Client: How does my starting minibinder sit on its target, a bacterial VOC family protein?

The target sequence is: MGRPVVHFEIGCRDKAKTGDFFSRLFDWQIQDAGPAGIIDTASGQGIAGHITALGHEPHNYTMFYVEVEDVQASLDKAVELGGAKVVGPIPIPTGTFAWFKDPEGNVIGLVKTNN

The starting design is: SEALLALARAYGLILDAAPAFRKYRRAERAGGGSRRERRERKREFEREWRKIVREIFRLVELYRELRAAEQ

The predicted pose of the binder on its target:
């Protein structure tokens, strides 16, 4: 069974400017979350995301998160298939996440929710 | 490294905050409840949201401190 993409992320240097751009372009509603902005597309469909401006490099990127049943197992498989771990698994209050690179170097997220 | 771990945890809290915000927005769009009940729901959301944001800021500050110490 295929695993779903459940979230997207946009990296930036200037959260306010980036948030204003997308709000004006797509009518997205963006909730201030400190160094991040939580995106609700307000479309009633698709997925949600966030803007990230944490002061690290590279600052400009887009990525998405795939929901999996076992983050460590998916990371191990990604490495076996020619990718690389970037970070994680990292526990969070509602689950676990990680980042990996595919063989071309694209950073992709993994998440598991404990619901 | 400890710096990378702090950064990753900040990312994790941002990911965790998205469902909380979406839950609140669904309740607001549904429009249920009295005016008093809607105000109470908003206050509760704002209170919990501030806790989440405070912790995100704390982890980013920790990341910066640890990164500086490693250099």
């Amino acid at each position: 069974m295929g695993r779903p993409v459940v979230h997207f992320e946009i990296g930036c240097r200037d959260k306010a400017k980036t948030g204003d751009f997308f709000s004006r372009l797509f009518d997205w509603q963006i909730q201030d979350a400190g160094p991040a902005g939580i995106i609700d597309t307000a479309s009633g469909q698709g997925i949600a995301g966030h803007i990230t401006a944490l002061g690290h490099e590279p600052h400009n990127y887009t990525m998405f998160y795939v929901e999996v049943e076992d983050v460590q197992a998916s990371l191990d498989k990604a490495v076996e298939l020619g990718g690389a771990k970037v970070v994680g698994p990292i526990p969070i209050p509602t689950g676990t996440f990680a980042w990996f690179k595919d063989p071309e170097g694209n950073v992709i997220g993994l998440v598991k929710t404990n619901n | 490294s400890e710096a990378l771990l702090a950064l990753a945890r900040a990312y994790g809290l941002i990911l965790d905050a998205a469902p909380a915000f979406r839950k609140y927005r669904r309740a607001e769009r549904a429009g249920g409840g009295s005016r008093r009940e809607r105000r109470e729901r908003k206050r509760e959301f704002e209170r919990e949201w501030r806790k989440i944001v405070r912790e995100i800021f704390r982890l980013v500050e920790l990341y910066r401190e640890l990164r500086a110490a490693e250099q």

Consultant: Every structure and outcome here is a computed prediction, with no binding measurements behind it. The binder's first helix lies across the target's strands and neighbouring loops, placing Tyr11, Ile14 and Leu15 on a surface rich in aromatic residues, and Asp16 beside target Thr94. Its second helix rests Trp49, Val53, Ile56 and Phe57 along the target stretch from Gln31 to Pro35.

Client: Each step modifies the best binder so far, the parent sequence. What does Asp16Lys do?

Consultant: It is predicted to diminish binding. Lysine still lies against target Pro93 and Thr94, but loses aspartate's hydrogen bonds to the Thr94 backbone and side chain. That loop probably favors a hydrogen bond acceptor, which lysine's side chain cannot supply.

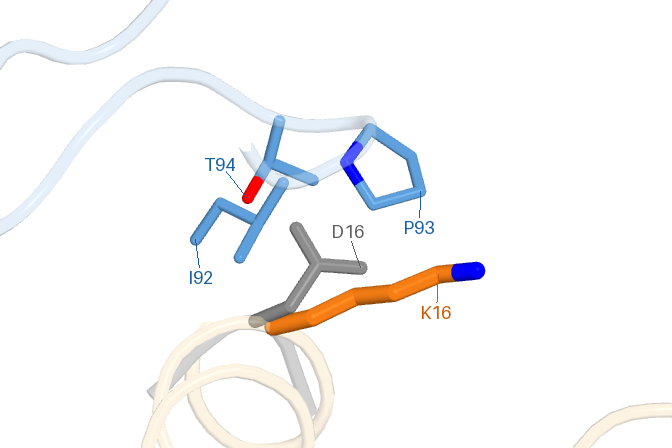
Asp16Lys, with the old side chain gray, the new one orange, and target Ile92, Pro93 and Thr94 blue. Dashes in these pictures mark polar contacts in a single prediction; a bond that most other predictions lack is treated as absent in the text.

Client: What about Leu7Tyr, Phe45Tyr and Phe57Ile together?

Consultant: The combination is predicted to be deleterious. In the parent, Leu7 meets target Leu54 and His56, Phe45 grazes target Gln31, and Phe57 covers target Gly34 and Pro35. The variant cannot be placed reliably, so the cause remains open.

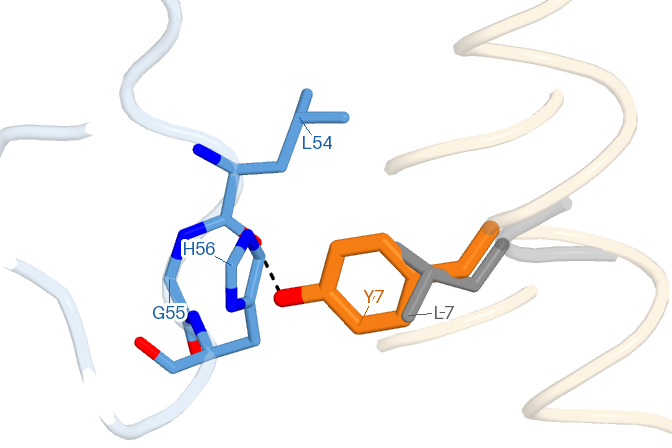
Leu7Tyr beside target Leu54, Gly55 and His56.

Client: And Leu13Met, Leu15Phe and Phe21Gly?

Consultant: This step is predicted to destabilize the complex, and its pose is uncertain. Leu13 originally touches target Pro93. Phenylalanine might crowd Leu15's site among target His7, His50, Tyr65 and Phe97, while glycine removes the ring resting on target Gln31 and Ile38.

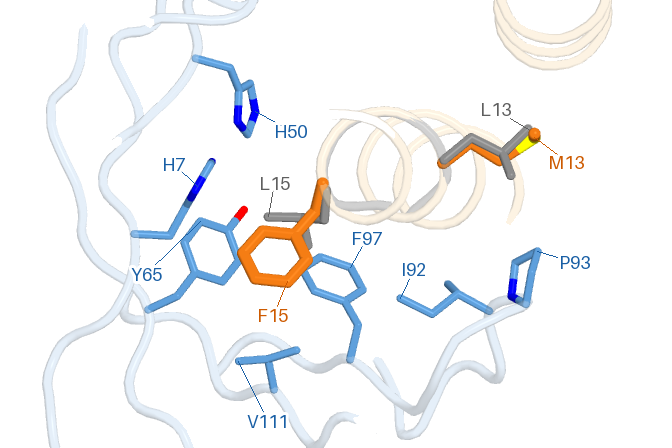
Leu15Phe and Leu13Met near target His7, Tyr65, Pro93 and Phe97.

Client: How does Val60Arg, in the second helix, fare?

Consultant: It is predicted to be neutral, so the parent stays. Arginine reaches target Pro35 and Leu54, which valine only brushes. Elsewhere, binder Tyr11 gains a hydrogen bond to target Glu9, but binder Arg29 loses its salt bridge to target Asp40, so the changes may cancel.

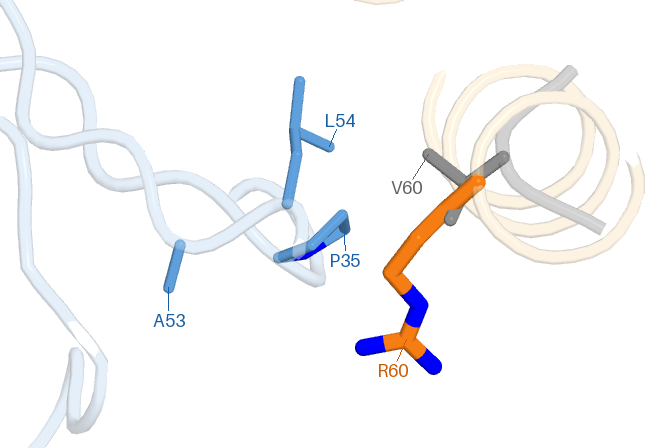
Val60Arg beside target Pro35, Ala53 and Leu54.

Client: What happens with Arg9Met, Ala18Leu and Arg29Tyr?

Consultant: Binding is predicted to be essentially unchanged, and none is kept. Position 9 scarcely reaches target Ile90 either way. Leu18 engages target His7 and Ile38 more fully than alanine, perhaps offsetting the loss of Arg29's salt bridge and some packing by binder residues 13 to 15.

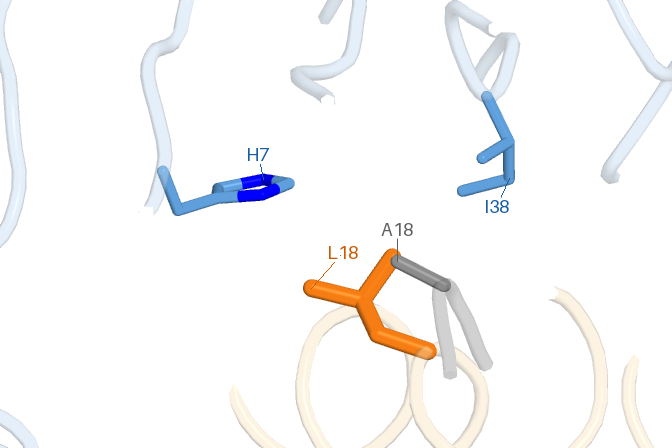
Ala18Leu beside target His7 and Ile38.

Client: And Ala10Arg, Ile14Arg and Ile56Val?

Consultant: These are predicted to destabilize the complex severely, with no dependable pose. In the parent, Ala10 skims target Leu54, Ile14 sits against target Ala36, His50 and Leu54, and Ile56 meets target Pro35. Burying long, charged arginines could be costly, but no replacement is isolated.

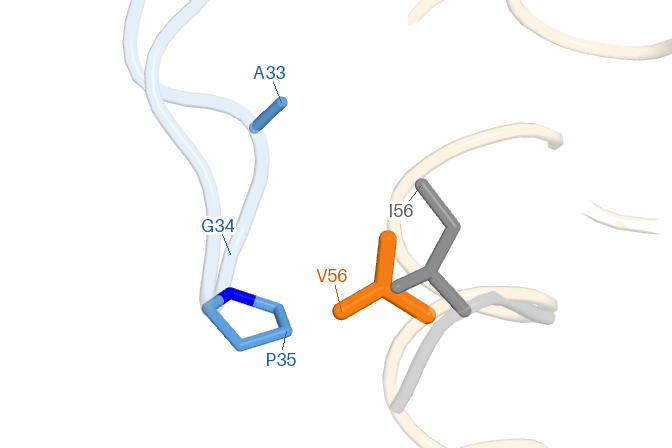
Ile56Val near target Ala33, Gly34 and Pro35, with the variant laid onto the parent's pose.

Client: What does Tyr11Ile do?

Consultant: It is predicted to boost binding greatly, and enters the parent sequence. Isoleucine keeps tyrosine's packing against target Thr52, Leu54 and Trp99, while giving up contact with target Glu9 and hydrogen bonds to target His56 and Tyr61. Those losses alone don't explain the gain. Possibly a compact, nonpolar side chain fits better than a long ring whose hydroxyl must shed water.

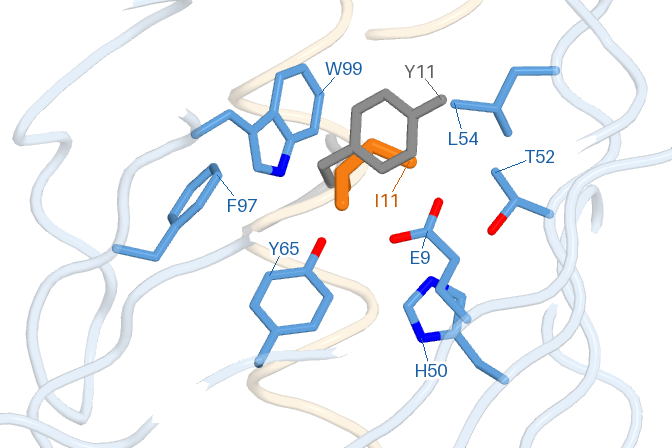
Tyr11Ile among target Glu9, Thr52, Leu54 and Trp99.

Client: How about Gly12Tyr, Phe21His and Arg22Val?

Consultant: Together they are predicted to be strongly deleterious. Tyr12 presses on target Ile92 and Phe97, which glycine hardly reaches. His21 keeps phenylalanine's partners, and position 22 trades target Ala48 for Asp40. Binder Leu15 loses target His50 and Phe97, suggesting that added bulk displaces existing packing, though the blame cannot be divided.

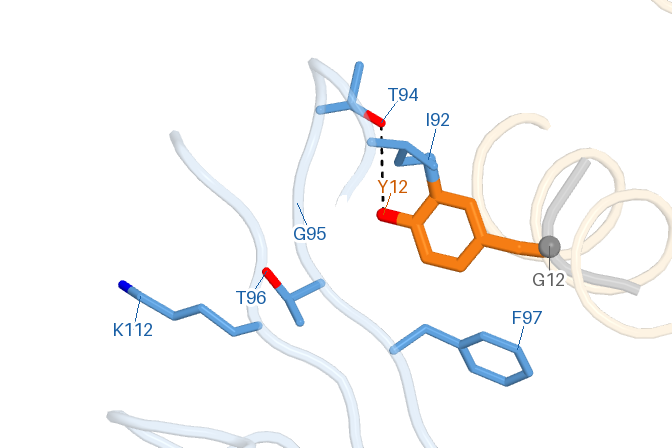
Gly12Tyr near target Ile92, Thr94 and Phe97.

Client: And Val60Ala?

Consultant: That replacement is predicted to be neutral, leaving the parent as it is. Alanine touches target Leu54 as valine now does, so the extra methyl groups seem dispensable.

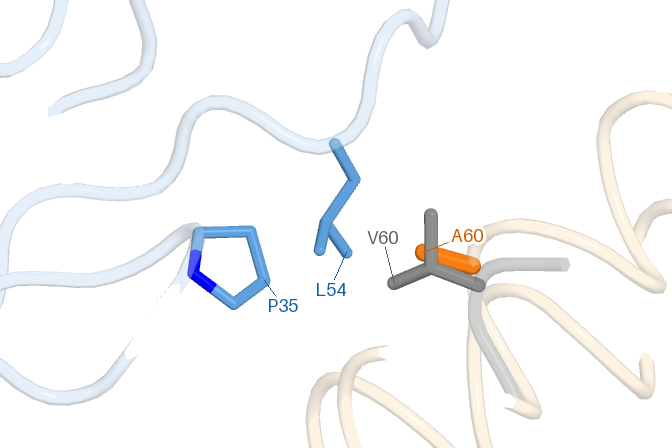
Val60Ala beside target Pro35 and Leu54.

Client: What about Ala8Gly, in the first helix?

Consultant: It is predicted to leave the complex about as stable, and is not adopted. Alanine's packing against target Val87 and Trp99 fades. Binder Ile11 shifts from target Thr52 to Phe97 and binder Ile14 picks up target Leu54, which may compensate.

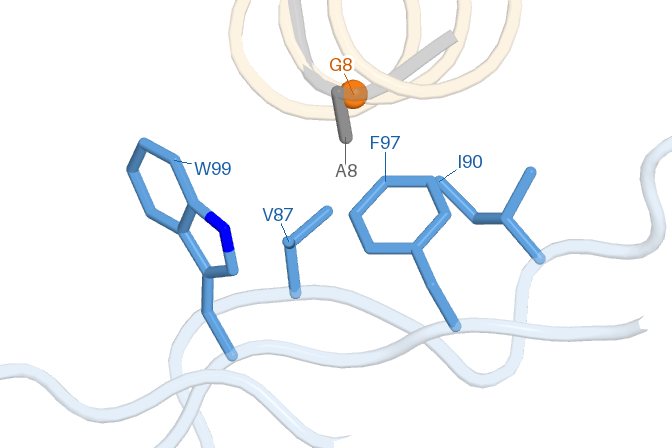
Ala8Gly near target Val87, Ile90, Phe97 and Trp99.

Client: What does Asp16Lys do in the current parent?

Consultant: Here too it is predicted to diminish binding. The hydrogen bonds to target Thr94 disappear again, and new packing by binder Ala8 and Ile11 against target Phe97 apparently cannot replace them.

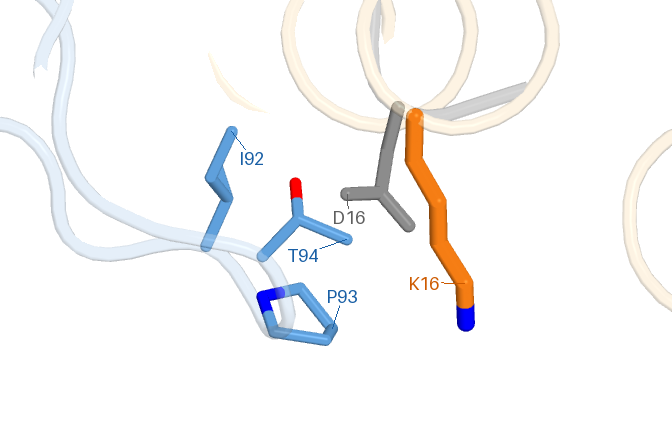
Asp16Lys beside target Ile92, Pro93 and Thr94.

Client: And Phe21Leu?

Consultant: This step is predicted to be neutral, so phenylalanine stays. Leucine covers the same target residues, Gln31 and Ile38, suggesting that an aromatic ring is unnecessary here.

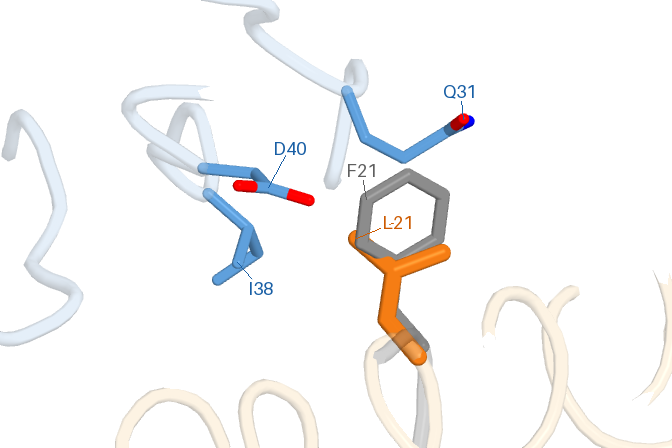
Phe21Leu beside target Gln31, Ile38 and Asp40.

Client: What if Phe21Leu, Phe57Glu and Val60Ala come together?

Consultant: They are predicted to stabilize the complex, and all three join the parent sequence. Leu21 retains target Gln31 and Ile38, Glu57 keeps target Gly34 but releases Pro35, and Ala60 only grazes target Pro35 and Leu54. The contacts offer no clear explanation. Phe21Leu and Val60Ala are each neutral alone, which points to Phe57Glu or a joint effect.

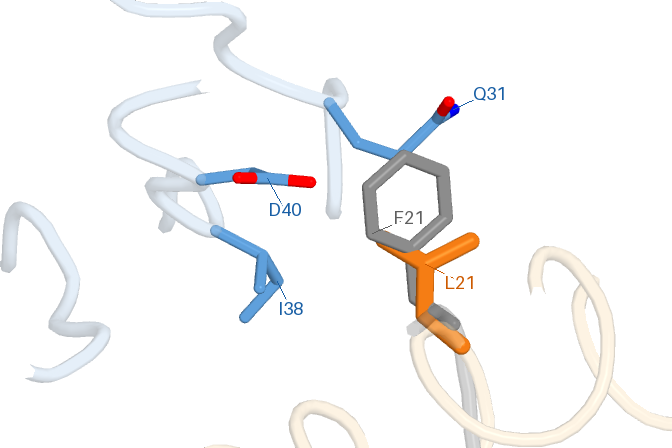
Phe21Leu near target Gln31, Ile38 and Asp40.

Client: How do Leu15Phe, Arg25Met and Arg67Lys fare?

Consultant: They are predicted to diminish binding sharply. Phe15 keeps target His7 and Tyr65 but exchanges Phe97 for Val111. Met25 loses arginine's hydrogen bond to target Gln31, and Lys67 loses that to the backbone of target Gly55. Altered packing, lost polar contacts or both could be responsible.

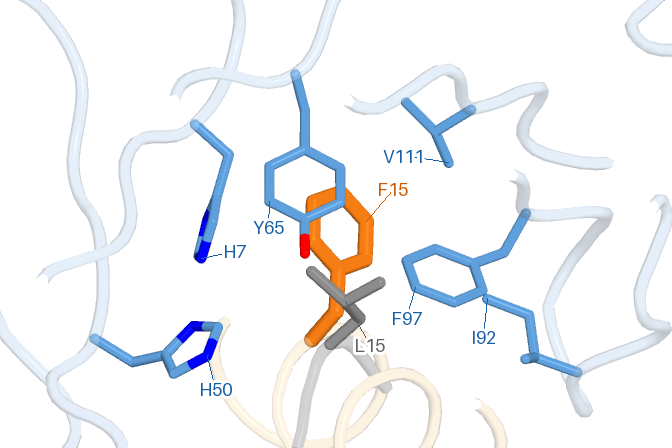
Leu15Phe among target His7, Tyr65, Phe97 and Val111.

Client: And Asp16Leu, Trp49His and Glu57His?

Consultant: This set is predicted to be deleterious. Leu16 cannot keep the hydrogen bonds to target Thr94. His49 still bonds to the backbone of target Asp32, but its smaller ring loses target Gln31 and Ile38. His57 adds contact with target Pro35, apparently too little to compensate.

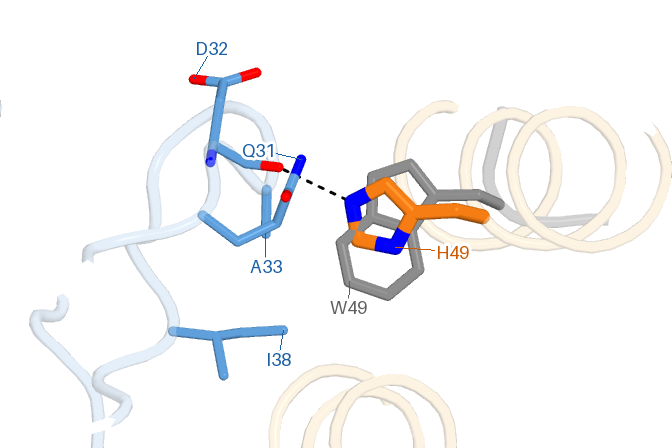
Trp49His beside target Gln31, Asp32, Ala33 and Ile38.

Client: What does Pro19Val do?

Consultant: It is predicted to be beneficial, and is carried forward. Proline has no lasting target contact, whereas valine leans on target Thr94. Valine also restores a backbone NH within the first helix, so both packing and helix stability may contribute.

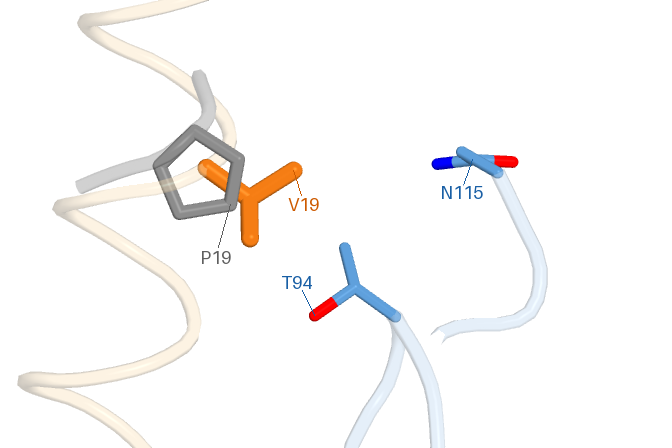
Pro19Val near target Thr94 and Asn115.

Client: Which design is best overall?

Consultant: The one carrying Tyr11Ile, Pro19Val, Phe21Leu, Phe57Glu and Val60Ala. Together these are predicted to boost binding greatly over the start, with a confidently modelled interface.

Its sequence is: SEALLALARAIGLILDAAVALRKYRRAERAGGGSRRERRERKREFEREWRKIVREIERLAELYRELRAAEQ

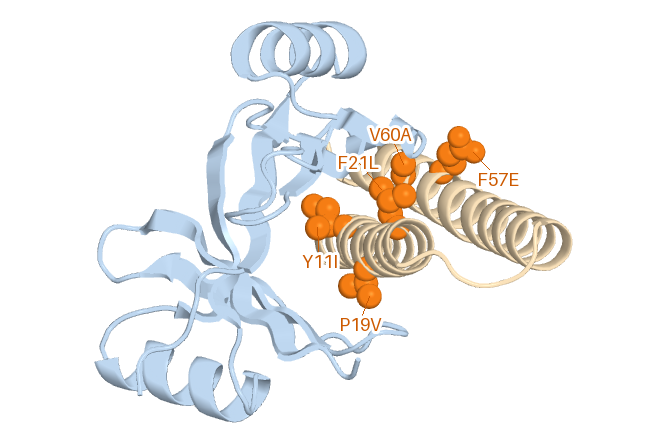
The final complex, with the target pale blue, the binder pale orange and side chains that differ from the start as orange spheres.

Client: So what does this target want from a binder?

Consultant: The predictions favor compact, nonpolar side chains along the first helix. The clearest case is Ile11, against target Thr52, Leu54 and Trp99. Binder Leu7 and Ile14 flank it, and Leu15 meets target His7, Tyr65 and Phe97. At target Thr94, they favor a hydrogen bond acceptor, Asp16, with Val19 packed alongside.

The best design also retains binder Trp49 along target Gln31 to Ala33, Arg25 paired with target Asp40, and Arg67 bonded to target Gly55, though their individual contributions are unresolved. Binder position 21 accepts leucine or phenylalanine, and position 60 tolerates small or long side chains.

The predictions argue most directly against lysine at binder position 16. They also caution against aromatic bulk at 12 or 15 and arginine at 10 or 14, although that evidence comes only from combined replacements.